# Sequence variants of a minibinder against FlbD

Target, flagellar protein FlbD from Bacillales: MIKVTRLNGQPFILNALFIEQIECFPDTTITLSNGKKFVVKEDEDTVVDTIVSFYQKIQILSCDQRIEESE

Starting binder: PNAHRDIPAMILRLLMKNPHLRRIAERMLAVIKEALKEGPLSEKEKARIRKAFMRIGEEEGTPPSTVEILHAFFTKHPEFLLREAAQ

Backbone model:
Amino acid sequence: MIKVTRLNGQPFILNALFIEQIECFPDTTITLSNGKKFVVKEDEDTVVDTIVSFYQKIQILSCDQRIEESE
Amino acid sequence: PNAHRDIPAMILRLLMKNPHLRRIAERMLAVIKEALKEGPLSEKEKARIRKAFMRIGEEEGTPPSTVEILHAFFTKHPEFLLREAAQ
């Protein structure tokens, strides 16, 4: 789940699993798998970073080395 | 500028960067490739794919909840993801 903001300032939540495209015209437009589009205040990179963080949190994108080495 | 981001392709590329995740993704894509030989994925085929994915997850140490998400991810646009992985 990611939190984004409508142009009128109202927050809402999207399921990141359903987000398929992010376009900038110049406002950021999020397209879901069902074809619905949402225009949000956050810039493209912010939305992308939030999506990546969601996938990391659920351990699909374990990009960190989780093996700690003794120092 | 007019940026255009395909989120499924981005996530697949990130999976492929990590050797452990890449191995899991490649195993799961192999299951998808075999299933697609019989046409678009029916709900019965998606259920069979889920069982295969759960077995892969058990062997690779992937939590069942993560396997469910990977199942949804790989079965939503299976032909697109196979094409992206072949690059």

All structures and outcomes here are computed predictions, with no measured affinities behind them.

Trial 1. What does p.Arg5Glu/p.Leu15Gly do to the starting binder? Prediction: It scores far below the start, which remains the parent sequence, the basis for further swaps. Binder Arg5 makes a backbone hydrogen bond with target Ile22 and salt bridges with target Glu44 and Asp45, while binder Leu15 has no steady partner. The variant cannot be placed reliably. Glutamate may repel the acidic pair, and glycine may loosen the binder's first helix.

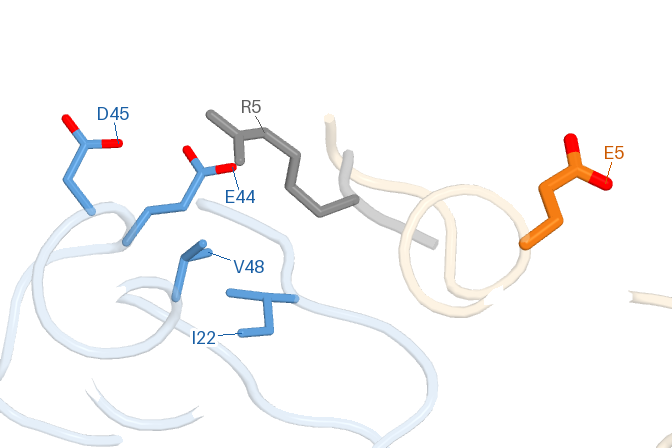
The p.Arg5Glu swap, overlaid on the parent pose, with the old side chain gray, the new one orange and target Ile22, Glu44 and Asp45 blue. Here and below, any dashes link polar atoms that lie close in one sampled model; the description keeps to bonds found in a majority of the models.

Trial 2. How does p.Arg5Ser/p.Phe73Val fare? Prediction: The modelled interface deteriorates sharply. Serine cannot form binder Arg5's salt bridges, and valine removes the binder ring that grazes target Tyr55. With no dependable pose, neither loss can be singled out as the cause.

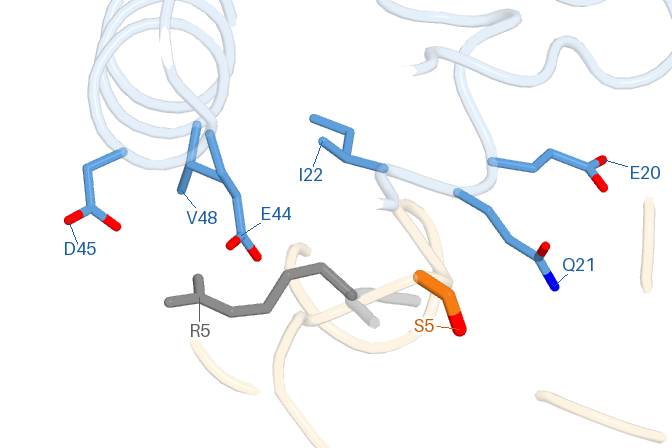
The p.Arg5Ser swap, overlaid on the parent pose near target Ile22, Glu44 and Asp45.

Trial 3. What follows from p.Arg5Met/p.Met10Val? Prediction: The pair is expected to hurt. In the parent sequence, Met10 rests against target Val48 and Val52. A shorter, branched valine might not reach that hydrophobic patch, but binder position 5 loses its charge at the same time, and the variant's placement is uncertain.

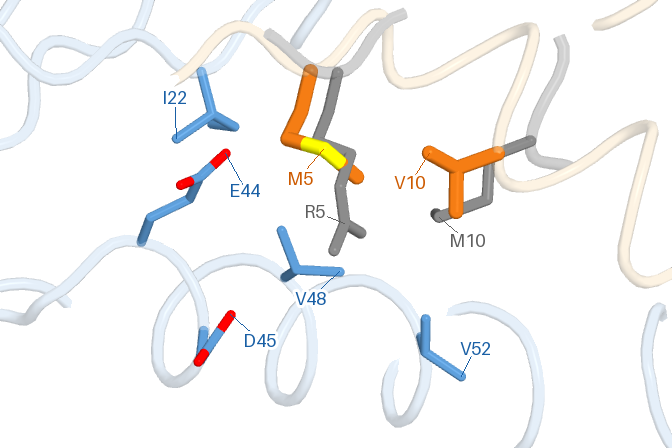
The p.Arg5Met/p.Met10Val swaps with target Glu44, Asp45, Val48 and Val52.

Trial 4. Does p.Ile7Trp/p.His77Lys help or hurt? Prediction: It is predicted to be severely damaging. Binder Ile7 nestles among target Ile19, Glu20, Ile22 and Ile51, sharing a backbone hydrogen bond with Glu20. Binder His77 also hydrogen-bonds to that glutamate. Tryptophan may be too bulky for the site, although no reliable pose emerges and the swaps are not tested separately.

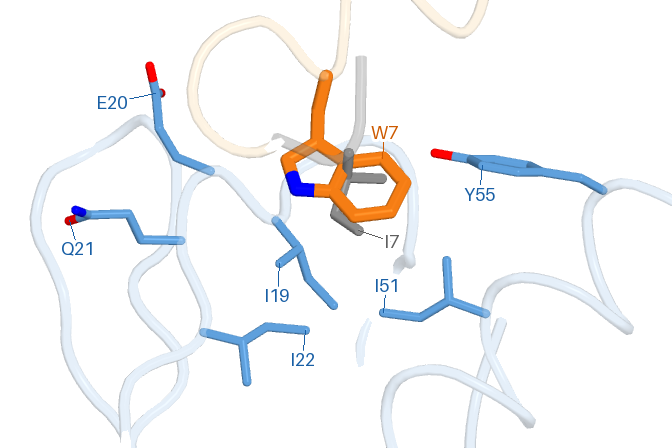
The p.Ile7Trp swap among target Ile19, Glu20, Ile22 and Ile51.

Trial 5. What is the effect of p.Asn18Asp/p.Thr66Val? Prediction: It scores about level with the parent sequence, which is retained. Binder Thr66 only brushes target Ile58, whereas valine lies against target Gln59 and Ile60. Binder position 18, previously without a steady partner, just reaches target Ser62. These added contacts bring no clear gain.

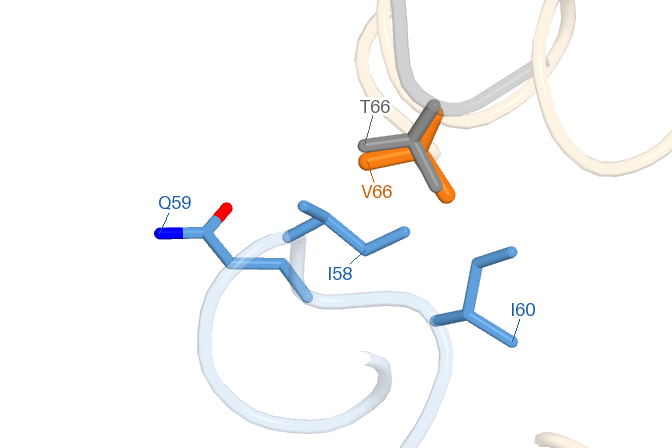
The p.Thr66Val swap beside target Ile58, Gln59 and Ile60.

Trial 6. How does p.Ala3His/p.His77Asn compare? Prediction: It is predicted to be tolerated, but is not carried forward. Binder position 3 goes from glancing contacts to a backbone hydrogen bond with target Cys24, while binder position 77 loses its hydrogen bond and packing with target Glu20. The changes may cancel, or each may matter little.

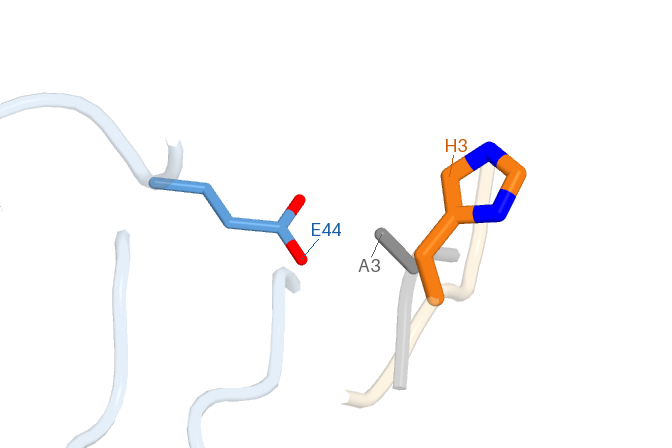
The p.Ala3His swap with target Glu44.

Trial 7. What happens with p.Ala3Arg/p.Asn18Thr? Prediction: Predicted affinity hardly moves, and the parent sequence stands. Binder Arg3 merely skims target Glu23, as alanine does, and neither residue at binder position 18 has a steady contact. The added positive charge finds no salt bridge.

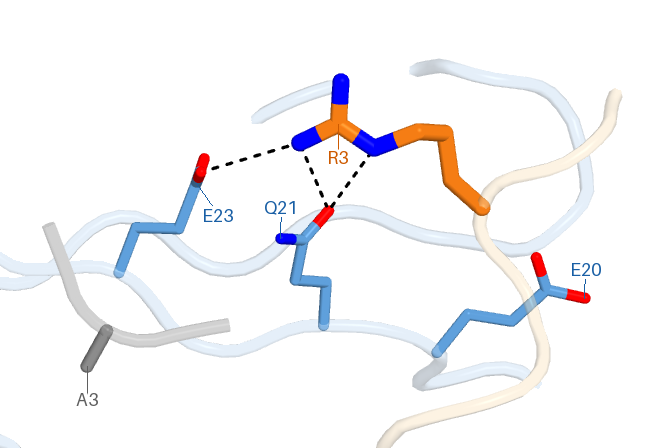
The p.Ala3Arg swap near target Glu20, Gln21 and Glu23, with the parent overlaid on the variant's pose.

Trial 8. Where does p.Pro1Asp/p.Pro8Ile rank? Prediction: It scores far below the parent sequence. Binder Pro1 lightly touches target Cys24, and binder Pro8 sits against target Glu20. Proline may help shape the start of the first helix, and aspartate may be unwelcome near the target's acidic residues. Without a trustworthy pose, both ideas remain tentative.

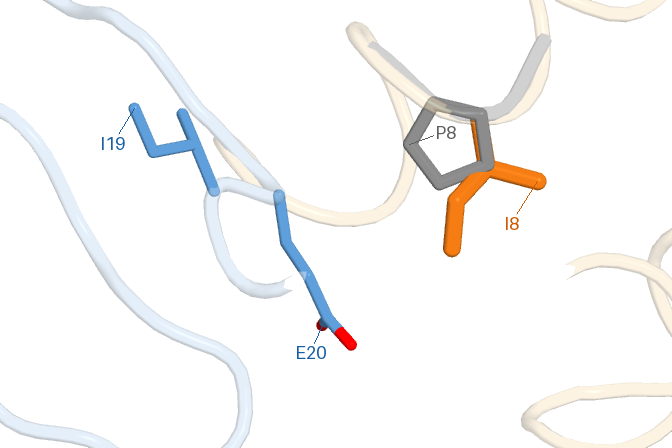
The p.Pro8Ile swap, overlaid on the parent pose beside target Ile19 and Glu20.

Trial 9. What does p.Leu15Met/p.Ile69Asn do? Prediction: Predicted affinity rises greatly, and this becomes the parent sequence. Binder Met15 reaches target Ile60, where leucine has no steady contact. Binder Asn69 keeps isoleucine's contact with target Ile58 and trades target Leu17 for Ile60. Elsewhere, binder Thr66 gains a hydrogen bond to target Gln59 and binder Phe73 settles against target Tyr55, though binder Met10 leaves target Val52. A closer fit around the target's Ile60 loop plausibly explains the gain, which cannot be assigned to either swap alone.

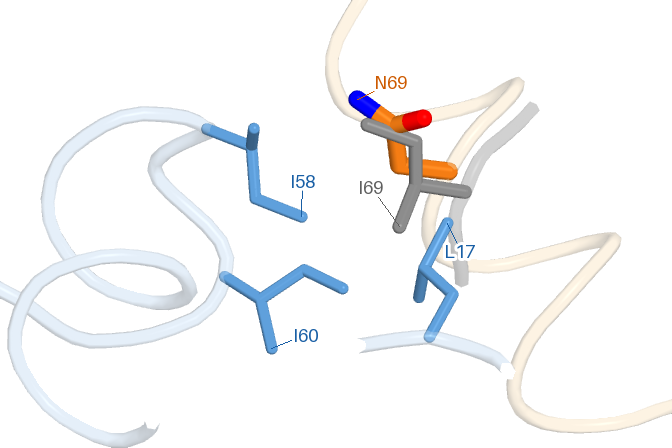
The p.Ile69Asn swap with target Leu17, Ile58 and Ile60.

Trial 10. How does p.Met15Val/p.Leu70Val fare? Prediction: Predicted affinity falls. Binder position 70 still meets target Ile60, but binder Val15 only grazes target Ile60 and Leu61, giving up methionine's closer packing. Lost reach at position 15 is a reasonable inference, though both side chains shrink.

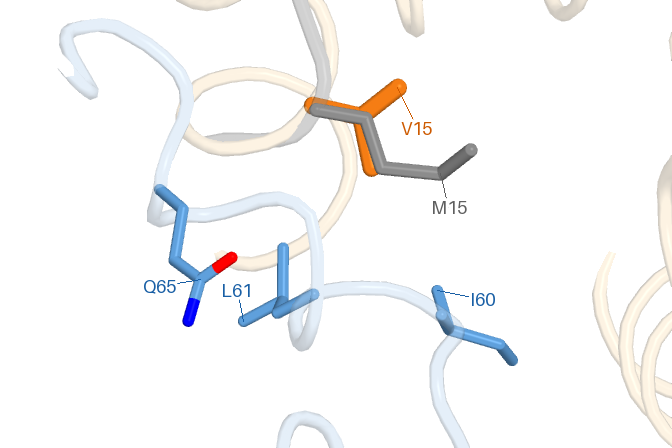
The p.Met15Val swap near target Ile60, Leu61 and Gln65.

Trial 11. Does p.Lys76Thr/p.Phe80Ile help or hurt? Prediction: It is expected to help substantially, and both swaps are kept. Binder Thr76 stays against target Phe18 but gives up lysine's contact with target Ser33 and its hydrogen bond to the target Leu17 backbone. Binder Ile80 leans on target Glu20, where phenylalanine has no steady partner. Binder Asn69 gains a hydrogen bond to the target Ile58 backbone, while binder Ala72 and Phe73 meet target Leu17 and Ile60, respectively. The smaller side chains may let the binder's fourth helix seat more closely.

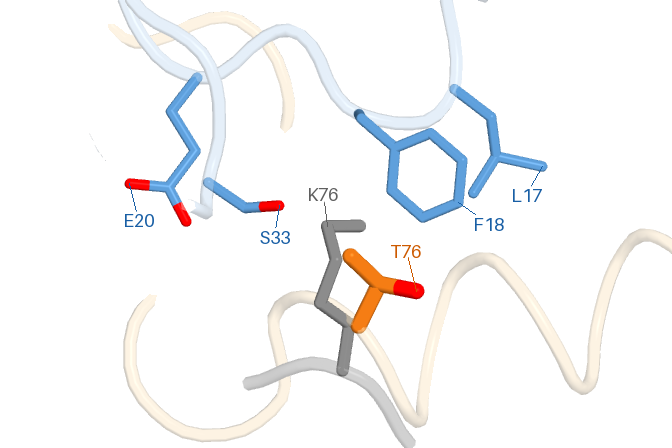
The p.Lys76Thr swap with target Leu17, Phe18, Glu20 and Ser33.

Trial 12. What follows from p.Leu70Lys/p.Ala72Leu? Prediction: The variant scores about the same as the parent sequence and is not adopted. Binder Leu72 adds target Phe18 to alanine's contact with target Leu17, and binder Lys70 preserves the packing against target Ile60. Binder His77, however, loses its hydrogen bond to target Glu20, which may offset the extra hydrophobic contact.

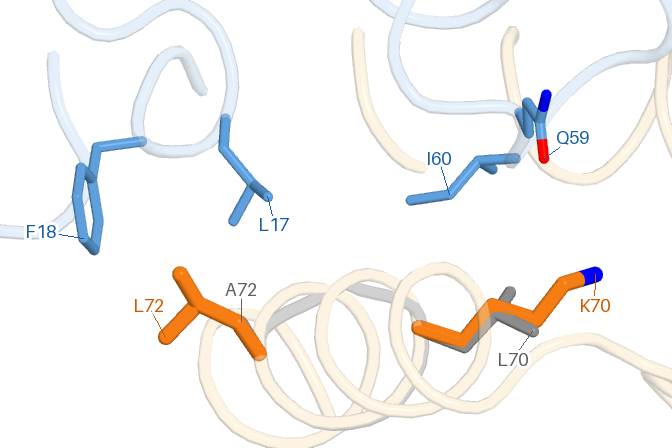
The p.Leu70Lys/p.Ala72Leu swaps with target Leu17, Phe18, Gln59 and Ile60.

Trial 13. What is the effect of p.Pro1Ser/p.Ala72Ile? Prediction: The modelled interface improves, giving a new parent sequence. Binder Ile72 spans target Leu17 and Phe18, where alanine meets only Leu17. Binder position 1 goes from no steady contact to brushing target Cys24. Binder Asn69 and Phe73 also close onto target Leu17, while losing, respectively, the hydrogen bond to target Ile58 and the contact with target Ile60. Fuller cover of this hydrophobic patch may help, but leucine reaches the same pair in trial 12 without a gain, so side-chain shape or the accompanying swaps probably matter.

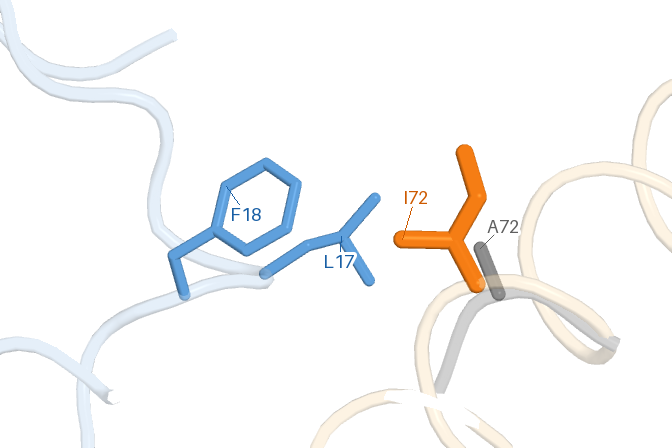
The p.Ala72Ile swap beside target Leu17 and Phe18.

Trial 14. How does p.Arg5Gln/p.Asn18Thr compare? Prediction: Predicted affinity holds roughly steady, and the parent sequence stays. Binder Gln5 keeps the backbone hydrogen bond with target Ile22 but loses arginine's salt bridges and its packing against target Glu44 and Val48. Binder position 18 shifts a faint contact from target Ser62 to Gln65. The salt bridges appear dispensable in this background.

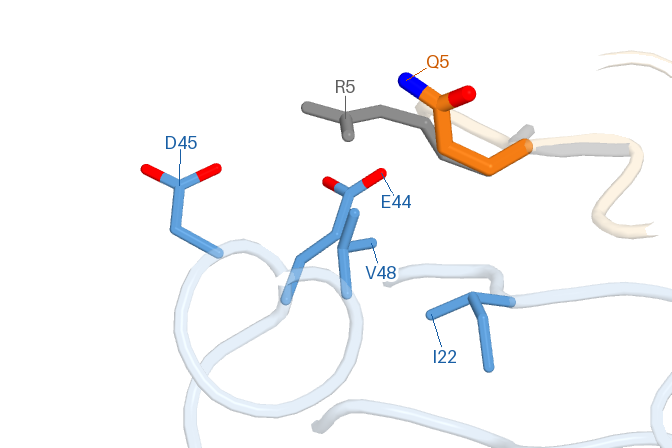
The p.Arg5Gln swap with target Ile22, Glu44, Asp45 and Val48.

Trial 15. What happens with p.Ile11Gln/p.Met15Val? Prediction: Predicted affinity falls steeply. Binder Ile11 contacts target Tyr55 and Leu61, whereas polar glutamine keeps only Tyr55. Binder Val15 again makes only slight contact around target Ile60. Together the swaps probably loosen the first helix's hold on this hydrophobic loop, despite a new contact between binder His4 and target Gln21.

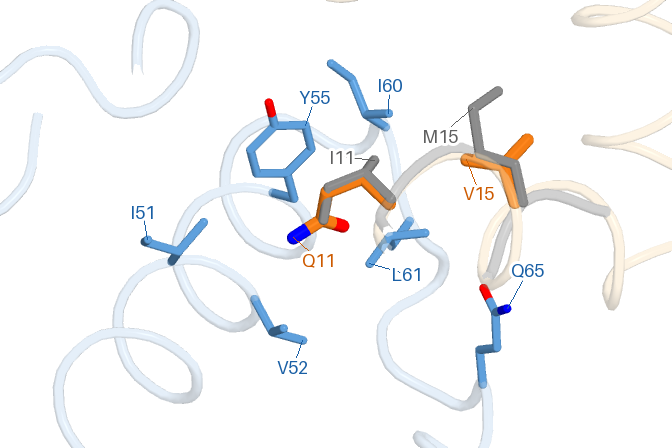
The p.Ile11Gln/p.Met15Val swaps near target Tyr55, Ile60 and Leu61.

Trial 16. Where does p.Arg5Met/p.Leu21Val rank? Prediction: It scores alongside the parent sequence and is not kept. Binder Met5 lacks the salt bridges but retains the backbone bond with target Ile22 and the contact with target Val48. Binder position 21 exchanges packing against target Leu61 for light touches on target Ile60 and Gln65. Methionine's acceptance here hints that p.Met10Val contributes to the loss in trial 3, although the parent sequences differ.

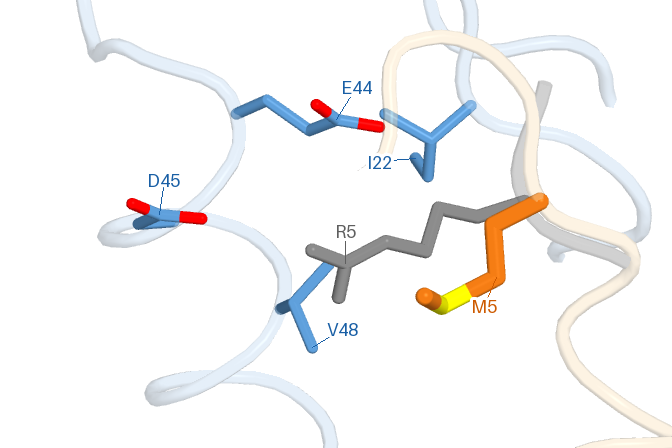
The p.Arg5Met swap with target Ile22, Glu44, Asp45 and Val48.

Trial 17. What does p.Ser1Asp/p.Thr66Phe do? Prediction: It is expected to hurt badly. Where binder Ser1 brushes target Cys24, aspartate puts a negative charge near target Glu44. Binder Phe66 lies against target Gln59 and Ile60 but lacks threonine's hydrogen bond to Gln59, and binder Asn69 loses target Leu17. Repulsion, the missing bond and added bulk could each contribute.

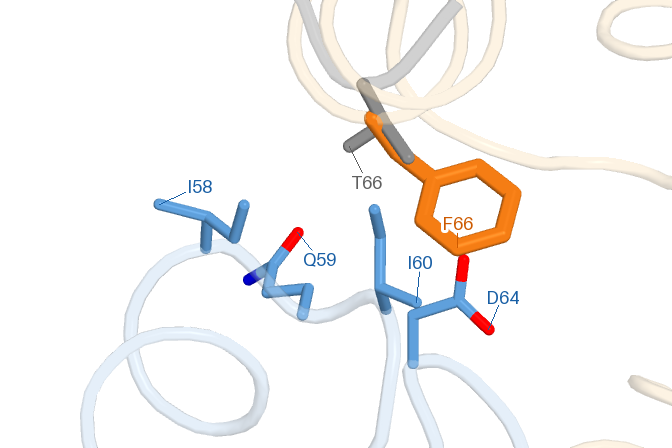
The p.Thr66Phe swap beside target Ile58, Gln59, Ile60 and Asp64.

The best design overall comes from trial 13 and carries p.Pro1Ser/p.Leu15Met/p.Ile69Asn/p.Ala72Ile/p.Lys76Thr/p.Phe80Ile. It scores far above the start, and its interface is predicted with confidence.

Final binder: SNAHRDIPAMILRLMMKNPHLRRIAERMLAVIKEALKEGPLSEKEKARIRKAFMRIGEEEGTPPSTVENLHIFFTTHPEILLREAAQ

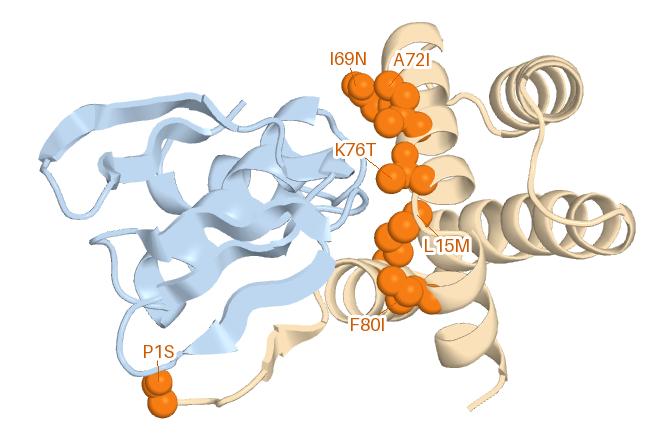
The final complex, with the target pale blue, the binder pale orange and side chains that differ from the start as orange spheres.

The predictions favor a binder that pairs its backbone with the target's Glu20 to Ile22 strand and covers the nearby hydrophobic surfaces. Binder positions 5 and 7 supply the backbone bonds. Isoleucine suits position 7, while position 5 accepts arginine, glutamine or methionine in the best design. Binder Ile11 and the long Met15 provide hydrophobic reach toward target Tyr55, Ile60 and Leu61, and binder Met10 covers target Val48.

Along the binder's fourth helix and just beyond, the models favor small, polar Thr66 at target Gln59, and the combination of Asn69, hydrophobic Ile72, aromatic Phe73 and compact Thr76 over target Leu17 and Phe18. Binder His77 and Ile80 meet target Glu20.

Because every trial pairs two swaps, the cautions are provisional. The predictions most consistently disfavor aspartate at binder position 1 and short side chains at 15. They also suggest avoiding bulky rings at binder positions 7 and 66, negative charge at 5, a polar residue at 11, smaller side chains at 10 and 73, and replacement of Pro8.